# Fitting an antibody Fv to a Campylobacter receiver domain protein

A surface built from helices and loops sets a binder a mixed chemical problem. Hydrophobic side chains lie beside charged groups and exposed backbone, and any polar atom that loses its water needs a replacement partner. The target here, a response regulator receiver domain-containing protein from Campylobacter, offers such a surface to an antibody Fv. All structures and binding effects below are computed predictions, not measurements.

Target sequence: MTARTSLWGGCMKKINVLIIDDDPVSLKLFELILERNPNVSRILKATNGLDGLSILEKRFDTNLIILDLNMPIMNGIEFLINIQTIKYLSTIPIIATSTDDTLKTAALEQGAYDFLLKPVHIKDVDEKVSDILNLIF

Starting Fv: VH: EVQLVESGGGLVQPGGSLKLSCAASGFTFSDYPMNWVRQAPGKGLEWVARISNKDFDYDTYYADSVKDRFTISRDDSKNTAYLQMNNLKTEDTAVYYCARKEGPDRPFIAYWGQGTLVTVSS VL: QTVVTQEPSLTVSPGGTVTLTCGSSTGAVANGFVVNWVQQKPGQAPRGLIGSAFNRFSGTPARFSGSLLGGKAALTLSGVQPEDEAEYYCLLIQAKTHVFGGGTKLTVL

Predicted complex (target, then binder):
């Protein structure tokens, strides 16, 4: 046990996450993993980049975006390009996800912080959340 | 208006100690991690230390060049960050800035104080 | 161990365009999110200009733009003004530490 507060008594920082993914299985998996993480407070979900942007414009307290790269309507790379032009949103850390790791370089070049290759595991997601917390706080 | 005001700099001999203060105003200090960055005369910027906020148990991080000699701390009730510098060396001579991130949940350094000069000389 | 490399100095005429670059010893700067640009005018404290490689902070003039270019981060000034004469630092943000480049002294002649 670190010197940090316990899981029950925490003044521990909790973050709000938006998951943008058109696959209901992937959405549910990320939701289940994140619900168990003691540093996660709110989880919102969108099924395409355009709906994701609409949520972000209404919820200014989003701390982390998990973004699938292969989606209809507005795909993940298009989302990354669009969010760059929106001052208060462009600095939210984004973890890009895909089953196709050849997309990693493009996502990072367009401003994603990190990349997760699907299928994901609890430890991988928890590690990325911890990295984000250490980067910001 | 965000303000950061450093103090406590001065002349000290090698092996000596100094404690710097950074008084903050114009924002909710307890929400922000705080940074110290230094600039040797005629040289570039060098990150020195960071202290997280209360929600992360005030975790501390240091550059290798100062690790085990410098201790960053904060007192949220006084809106003040501190840098305790022990076993000072001539290469520690610099202007020391405290710096705040753009926002409490963003990693980018945006706001800086005017700095305080530390001179380590025989 | 990471070393961040910038041009030591550059010169540009008023109204001209200049691009400053920021490279990393650990390979290409592929992650734009971690790129932060800082300006320091002579005799003044530094101030932040750009975060996430692309995002101008409040108060940063539109003539400053950030990008990733050829495996480096880049800061482009278009229509340079005399008051842009300053030293420009690239900062690469890491989870536990931060690494500044050596700075580029921009002279406006």
């Amino acid at each position: 046990m670190t010197a940090r507060t316990s899981l029950w008594g925490g003044c521990m920082k909790k973050i709000n996450v938006l998951i943008i993914d058109d696959d209901p299985v992937s959405l549910k998996l990320f939701e289940l993993i994140l619900e168990r993480n003691p540093n996660v407070s709110r989880i919102l979900k969108a099924t395409n980049g355009l709906d994701g942007l609409s949520i972000l414009e209404k919820r200014f307290d989003t701390n982390l975006i998990i973004l699938d790269l292969n989606m209809p309507i507005m795909n993940g790379i298009e989302f990354l390009i669009n969010i760059q032009t929106i001052k208060y949103l462009s600095t939210i850390p984004i973890i890009a996800t895909s089953t196709d790791d050849t997309l990693k370089t493009a996502a990072l070049e367009q401003g994603a912080y990190d990349f997760l290759l699907k299928p994901v595991h609890i430890k991988d997601v928890d590690e990325k959340v911890s990295d984000i917390l250490n980067l910001i706080f | 208006e965000v303000q950061l005001v450093e103090s406590g700099g001065g002349l000290v001999q090698p092996g000596g100690s100094l404690k710097l203060s950074c008084a903050a105003s114009g924002f909710t200090f307890s929400d922000y991690p705080m940074n110290w960055v230094r600039q040797a005369p005629g040289k570039g910027l060098e990150w020195v230390a960071r202290i997280s906020n209360k929600d992360f148990d005030y975790d501390t991080y240091y550059a290798d060049s100062v690790k085990d000699r410098f201790t960053i701390s904060r007192d949220d009730s006084k809106n003040t960050a501190y840098l305790q510098m022990n076993n000072l060396k001539t290469e520690d001579t610099a202007v020391y800035y405290c710096a705040r991130k753009e926002g409490p949940d963003r990693p980018f350094i945006a706001y800086w104080g005017q700095g305080t000069l530390v001179t380590v000389s025989s | 161990q990471t070393v961040v490399t910038q041009e030591p100095s550059l010169t540009v005429s008023p109204g001209g365009t200049v691009t400053l670059t920021c490279g990393s010893s650990t390979g290409a700067v592929a992650n734009g999110f971690v790129v932060n640009w800082v300006q320091q005018k002579p005799g003044q404290a530094p101030r932040g200009l750009i975060g996430s490689a692309f995002n101008r902070f409040s108060g940063t003039p539109a003539r400053f733009s950030g990008s990733l270019l050829g495996g480096k981060a880049a800061l482009t000034l278009s229509g340079v003004q005399p008051e842009d004469e300053a030293e420009y630092y690239c900062l690469l943000i890491q989870a536990k530490t931060h690494v500044f480049g050596g700075g580029t002294k921009l002279t406006v002649l």

H: and L: mark the binder's heavy and light chains, and unprefixed residues belong to the target. Numbering runs sequentially along each chain. Each candidate is compared with the parent sequence, meaning the best design so far.

## 1. H:F56D + H:E102Y + H:D105Y

If the binder takes on these edits, its engagement with the target is predicted to be severely impaired. In the parent sequence, H:Phe56 rests against Lys13, Leu133 and Phe137, H:Glu102 grazes Thr91, and H:Asp105 hydrogen-bonds to Asn63. Replacing a ring with a carboxylate beside hydrophobic residues is plausibly costly, but without a reliable pose the cause stays open.

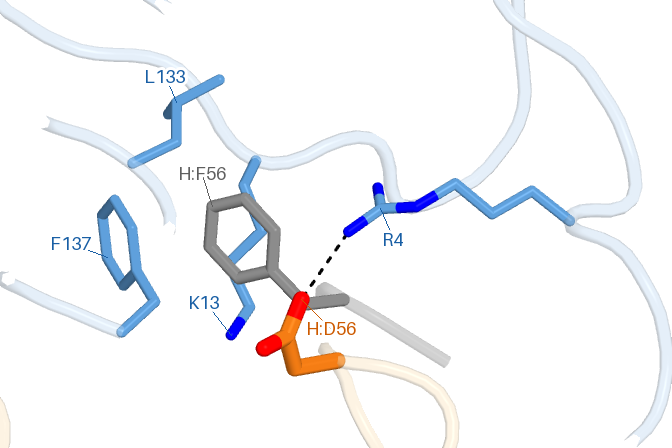
H:F56D, with the old side chain gray, the new one orange, and target residues Lys13, Leu133 and Phe137 blue. The close-ups each come from a single predicted structure, whose polar contacts are dashed; the discussion ignores those that don't recur across predictions.

## 2. H:R106S + L:A30G + L:F54S

Introduce this trio and you get a steep decline in predicted binding. The candidate cannot be placed with confidence. Serine could not reproduce the reach of H:Arg106, which hydrogen-bonds to Thr91 and the Tyr88 backbone. However, L:Ala30 pairs with the Glu109 backbone and L:Phe54 leans on Gln84, so any of the edits could contribute.

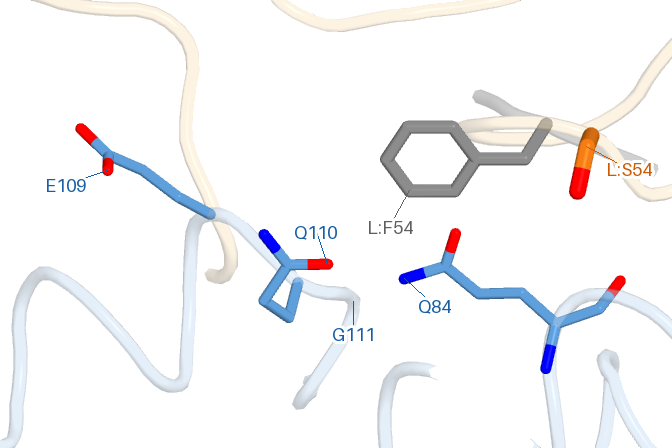
L:F54S laid onto the parent's pose, near Gln84, Glu109 and Gln110.

## 3. H:S52M + H:F56L

The binder bearing this pair is predicted to perform like the parent sequence, which stays. H:Met52 reaches Asn134, while H:Leu56 keeps Leu133 but gives up Lys13 and Phe137. Gains and losses may cancel.

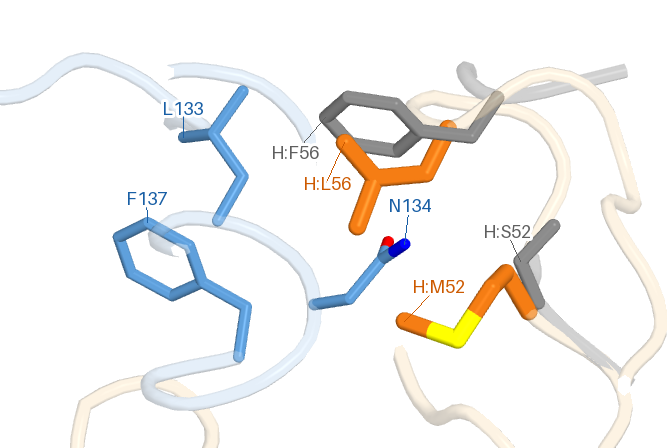
H:F56L + H:S52M near Leu133, Asn134 and Phe137, with the old binder laid onto the new pose.

## 4. H:D59Y + L:Q94M

With these edits, the complex is expected to form about as readily, and neither is kept. H:Asp59 trades its salt bridge with Arg4 for a tyrosine contact with Ala3, suggesting that the charge pair is replaceable. L:Met94, like the glutamine before it, only brushes Leu135.

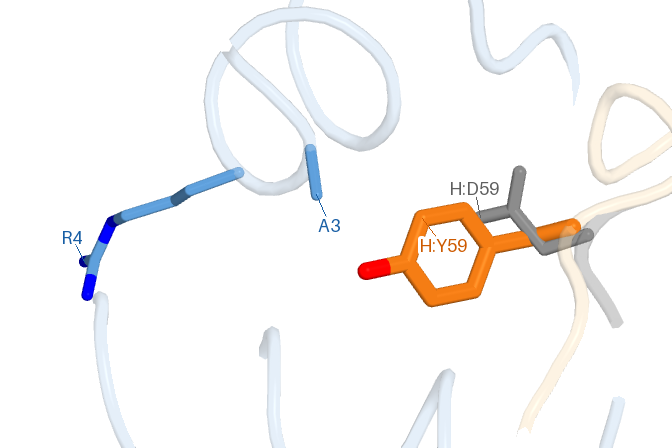
H:D59Y beside Ala3 and Arg4.

## 5. H:S52K + L:N31P + L:F54S

If the binder takes on this set, its modelled engagement is greatly enhanced. Where H:Ser52 hardly reached Phe137, lysine hydrogen-bonds to the backbone of Asn134 and Phe137. L:Ser54 replaces a ring contact with hydrogen bonds to Ser90 and the backbone of Gln84 and Lys87. L:Pro31 leaves Tyr113 for Leu108 and Asp114.

The pose shifts, and H:Asp55 gains a salt bridge with Lys13. Satisfying exposed backbone probably helps, but the credit is shared, and L:F54S also appeared in the unsuccessful candidate 2. This becomes the parent sequence.

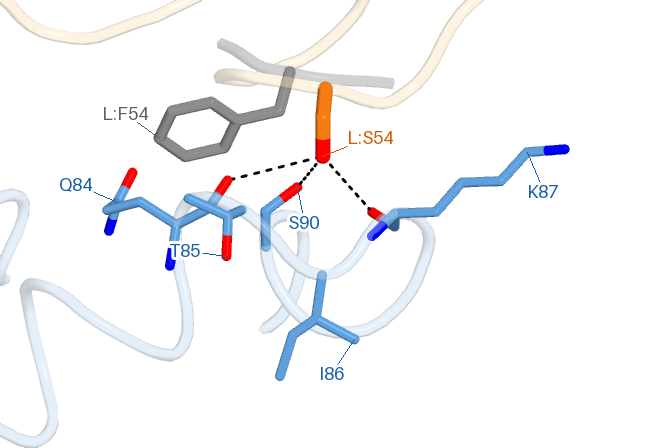
L:F54S near Gln84, Lys87 and Ser90, with the old binder laid onto the new pose.

## 6. H:K101E + H:R106G + L:P31N

Make these edits and predicted binding falls sharply. No dependable pose emerges. H:Lys101 and H:Arg106 both hydrogen-bond to the Ile136 backbone in the parent sequence. Glutamate cannot replace lysine as a donor, and glycine may loosen CDR-H3, though neither effect can be separated from the loss of L:Pro31.

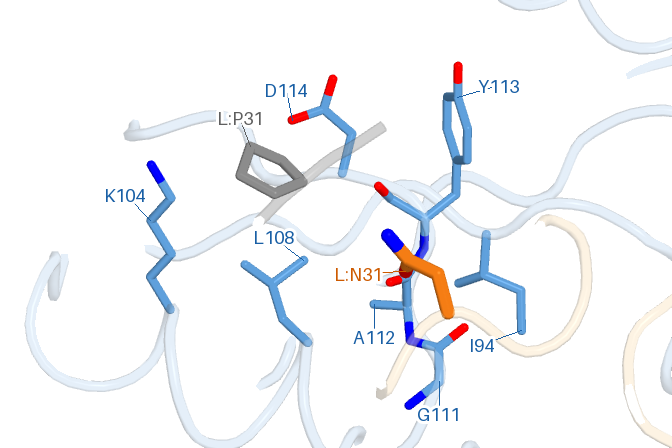
L:P31N laid onto the parent's pose, near Leu108, Tyr113 and Asp114.

## 7. L:A95S

The binder bearing L:A95S is predicted to outperform the parent sequence, and the edit is carried forward. Alanine simply sits against Asp131. Serine hydrogen-bonds to it, contacts Leu135, and bonds to Asn134 through its own backbone. H:Lys52 and H:Tyr61 also gain bonds to Asn134. The likely lesson is that a hydroxyl gives the carboxylate a partner while adding little bulk to CDR-L3.

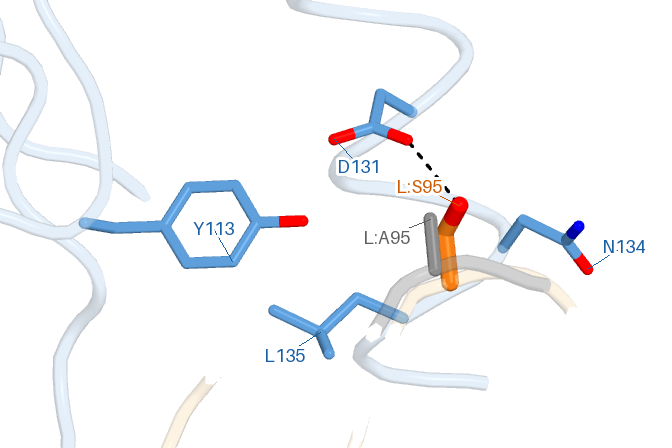
L:A95S beside Asp131, Asn134 and Leu135.

## 8. L:V29A + L:P31M + L:S95Q

After these edits, the modelled complex forms far less readily. L:Ala29 loses most of valine's contact with Leu108 and Glu109, and L:Met31 finds no lasting partner. L:Gln95 hydrogen-bonds to Tyr113 instead of Asp131 and Asn134. Glutamine may be too long for serine's job, although the CDR-L1 losses could matter as much.

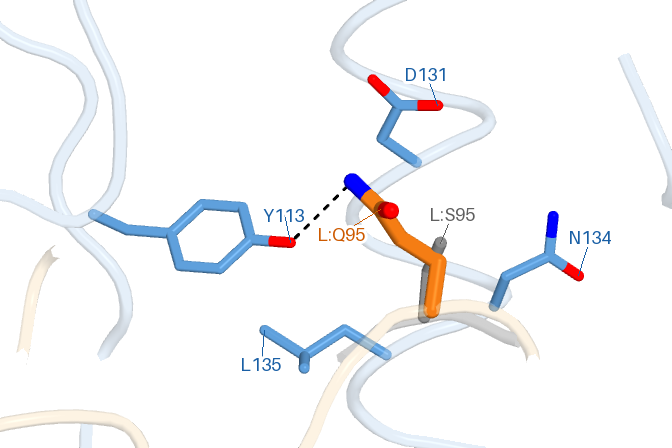
L:S95Q among Tyr113, Asp131 and Asn134.

## 9. H:R106S + L:S95A

Introduce this pair and you get a decline in computed binding. H:Ser106 makes a backbone bond with Ile136 but lacks arginine's contact with Thr91. L:Ala95 retains the backbone bond to Asn134 and loses the hydrogen bond to Asp131. Since that undoes candidate 7, the cost of removing the arginine remains unclear.

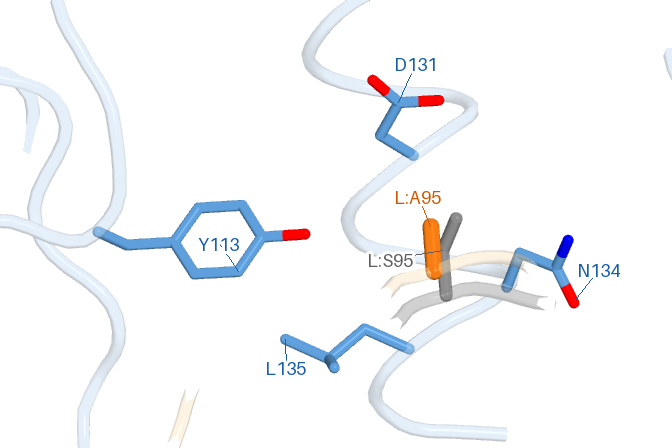
L:S95A next to Asp131, Asn134 and Leu135.

## 10. H:F56I + L:P31N + L:G32R

A binder carrying these edits is expected to underperform the parent sequence. H:Ile56 only skims Phe137, abandoning Lys13 and Leu133. In a shifted pose, L:Arg32 exchanges glycine's backbone bond with Tyr113 for bonds to Leu108 and Gly111, while L:Asn31 moves to the backbone around Ser90. These new bonds apparently fail to repay the lost packing, which includes heavy-chain contacts with Thr91 and Leu135.

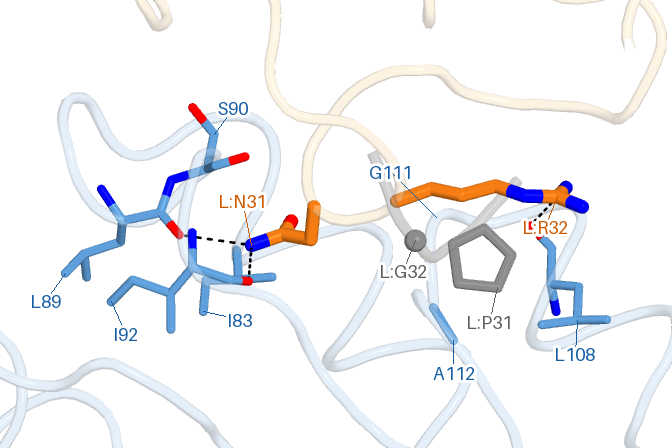
L:P31N + L:G32R near Ser90, Leu108 and Gly111, with the old binder laid onto the new pose.

## 11. L:P31N + L:N55Y

With this pair, the complex is predicted to form more readily, and both edits join the parent sequence. L:Tyr55 keeps asparagine's contact with Thr91 and extends to Tyr88. L:Asn31 stays against Leu108, while L:Ala28 settles onto Leu108 and Glu109, and L:Ala30 onto Gly111. Aromatic packing is an attractive explanation, but the CDR-L1 adjustment may contribute too.

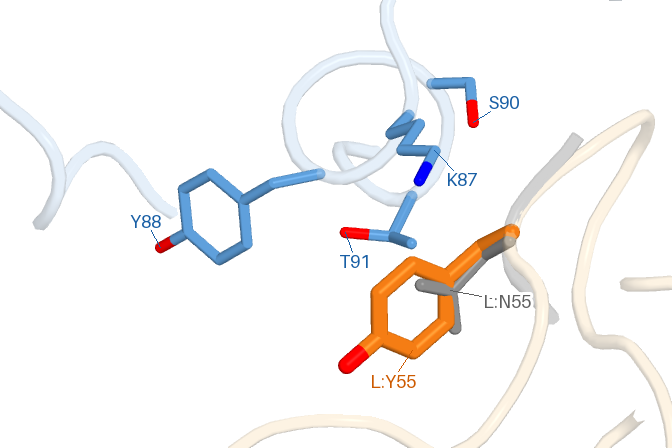
L:N55Y beside Lys87, Tyr88 and Thr91.

## 12. H:R50S + L:S52Y

If the binder adopts these edits, its predicted engagement is impaired. H:Arg50 had only a marginal contact with Asn134 to lose. L:Tyr52 replaces serine's bond to the Ser90 backbone with one to the Thr91 backbone, while H:Arg106 leaves Thr91 and L:Val34 leaves Tyr113. The larger ring may be crowding its neighbours.

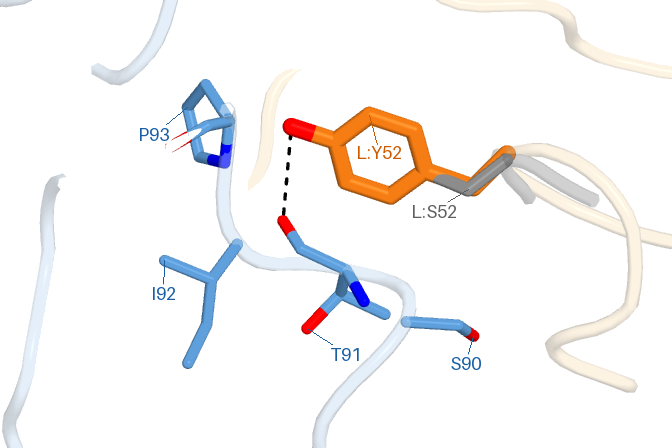
L:S52Y near Ser90, Thr91 and Pro93.

## 13. L:G32A + L:S52K + L:Y55H

Introduce these edits and the result is a large drop in modelled binding. L:Ala32 loses the backbone bond with Tyr113, L:Lys52 loses the bond to Ser90, and L:His55 holds Thr91 but not Tyr88. New packing by L:Phe33 does not compensate. Glycine may allow a loop conformation that other residues resist, since arginine also lost the Tyr113 bond.

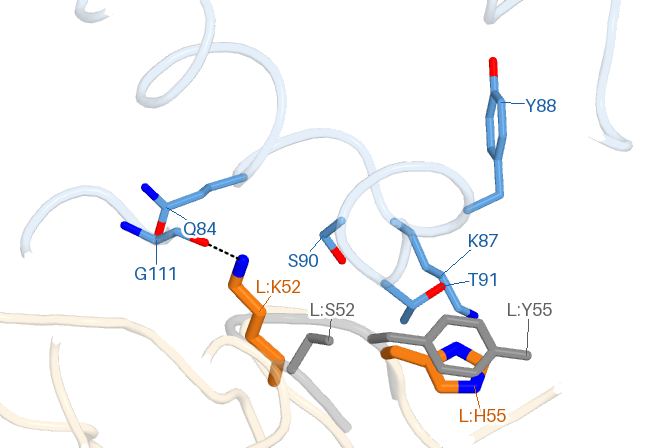
L:Y55H + L:S52K near Tyr88, Ser90 and Thr91.

## 14. H:R50K + H:D55G

The binder bearing this pair is computed to roughly match the parent sequence, which is retained. Neither new residue holds onto the target, so the H:Asp55 salt bridge with Lys13 disappears, as do bonds from H:Lys52 and H:Tyr61 to Asn134. The contacts alone do not explain why this costs so little.

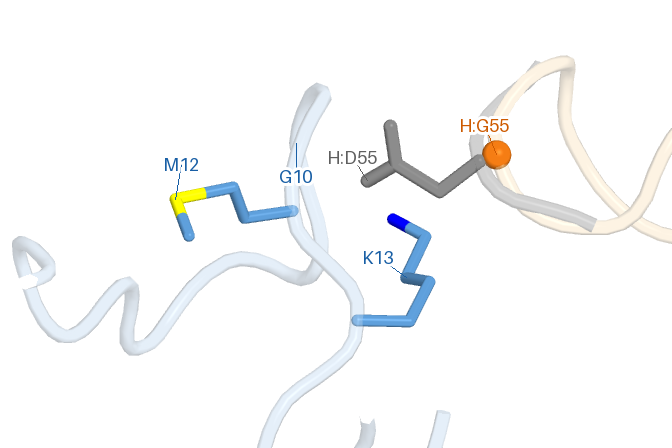
H:D55G beside Gly10, Met12 and Lys13.

## 15. H:K101Y

With H:K101Y, the complex is expected to form far less readily. Lysine donates a hydrogen bond to the Ile136 backbone, whereas tyrosine finds no stable contact. H:Arg106 loses its backbone bond with Ile136 as well. This isolated edit suggests that a flexible, positively charged donor helps seat CDR-H3 at the target's C-terminal end.

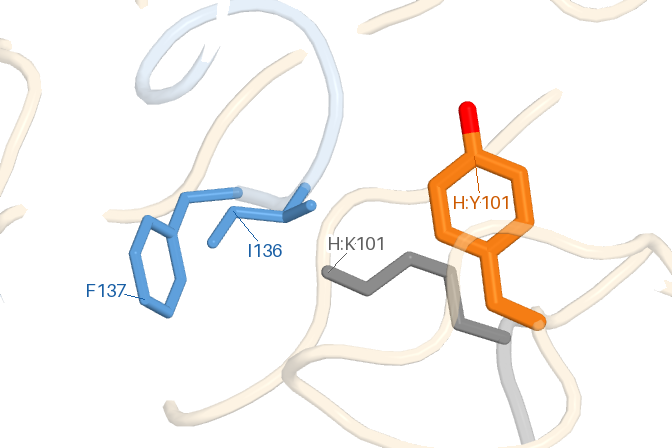
H:K101Y next to Ile136 and Phe137.

## 16. H:D57I

If the binder takes on H:D57I, its predicted engagement is preserved, and the edit is not kept. Aspartate only grazes Leu7 and isoleucine makes no persistent contact, as befits a peripheral position.

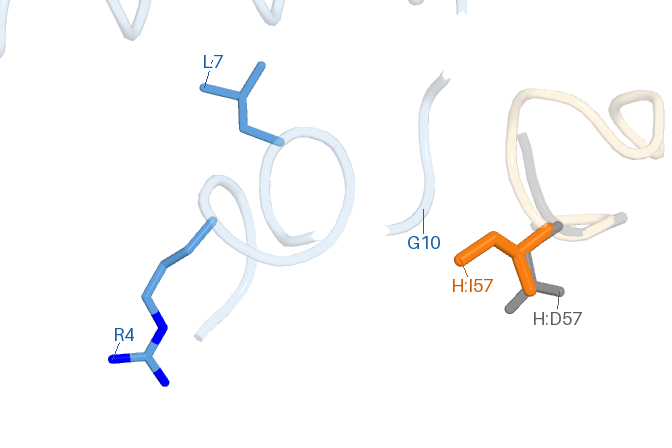
H:D57I near Arg4, Leu7 and Gly10.

## What this target wants from a binder

Candidate 11 ranks highest, with predicted binding far better than the starting Fv. Its net edits are H:S52K + L:F54S + L:N55Y + L:A95S.

Final Fv: VH: EVQLVESGGGLVQPGGSLKLSCAASGFTFSDYPMNWVRQAPGKGLEWVARIKNKDFDYDTYYADSVKDRFTISRDDSKNTAYLQMNNLKTEDTAVYYCARKEGPDRPFIAYWGQGTLVTVSS VL: QTVVTQEPSLTVSPGGTVTLTCGSSTGAVANGFVVNWVQQKPGQAPRGLIGSASYRFSGTPARFSGSLLGGKAALTLSGVQPEDEAEYYCLLIQSKTHVFGGGTKLTVL

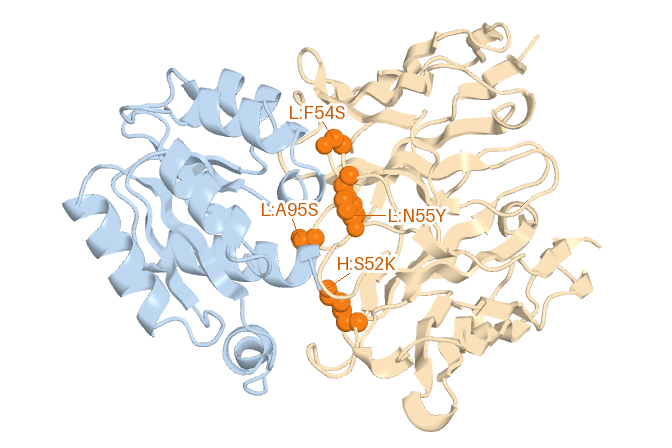
The whole final complex, with the target pale blue, the binder pale orange and side chains that differ from the start as orange spheres.

The predictions favor hydrogen-bond donors along the target's C-terminal stretch. Single edits give the clearest support to H:Lys101 at the Ile136 backbone and the small hydroxyl of L:Ser95 at Asp131. H:Lys52, which reaches Asn134 and Phe137, fits the same theme but arrived with other edits.

Combined edits point more tentatively to small polar residues, L:Ser52 and L:Ser54, around Ser90, an aromatic L:Tyr55 against Tyr88 and Thr91, and L:Gly32 at the Tyr113 backbone. H:Phe56 supplies a hydrophobic face for Leu133 and Phe137, although leucine is tolerated in one pairing. H:Arg106 covers Thr91, and every candidate replacing it fares worse.

The predictions argue against replacing H:Lys101, removing the L:Ser95 hydroxyl, or adding bulk at L:Gly32 and L:Ser52. They show little dependence on the salt bridges to Arg4 and Lys13.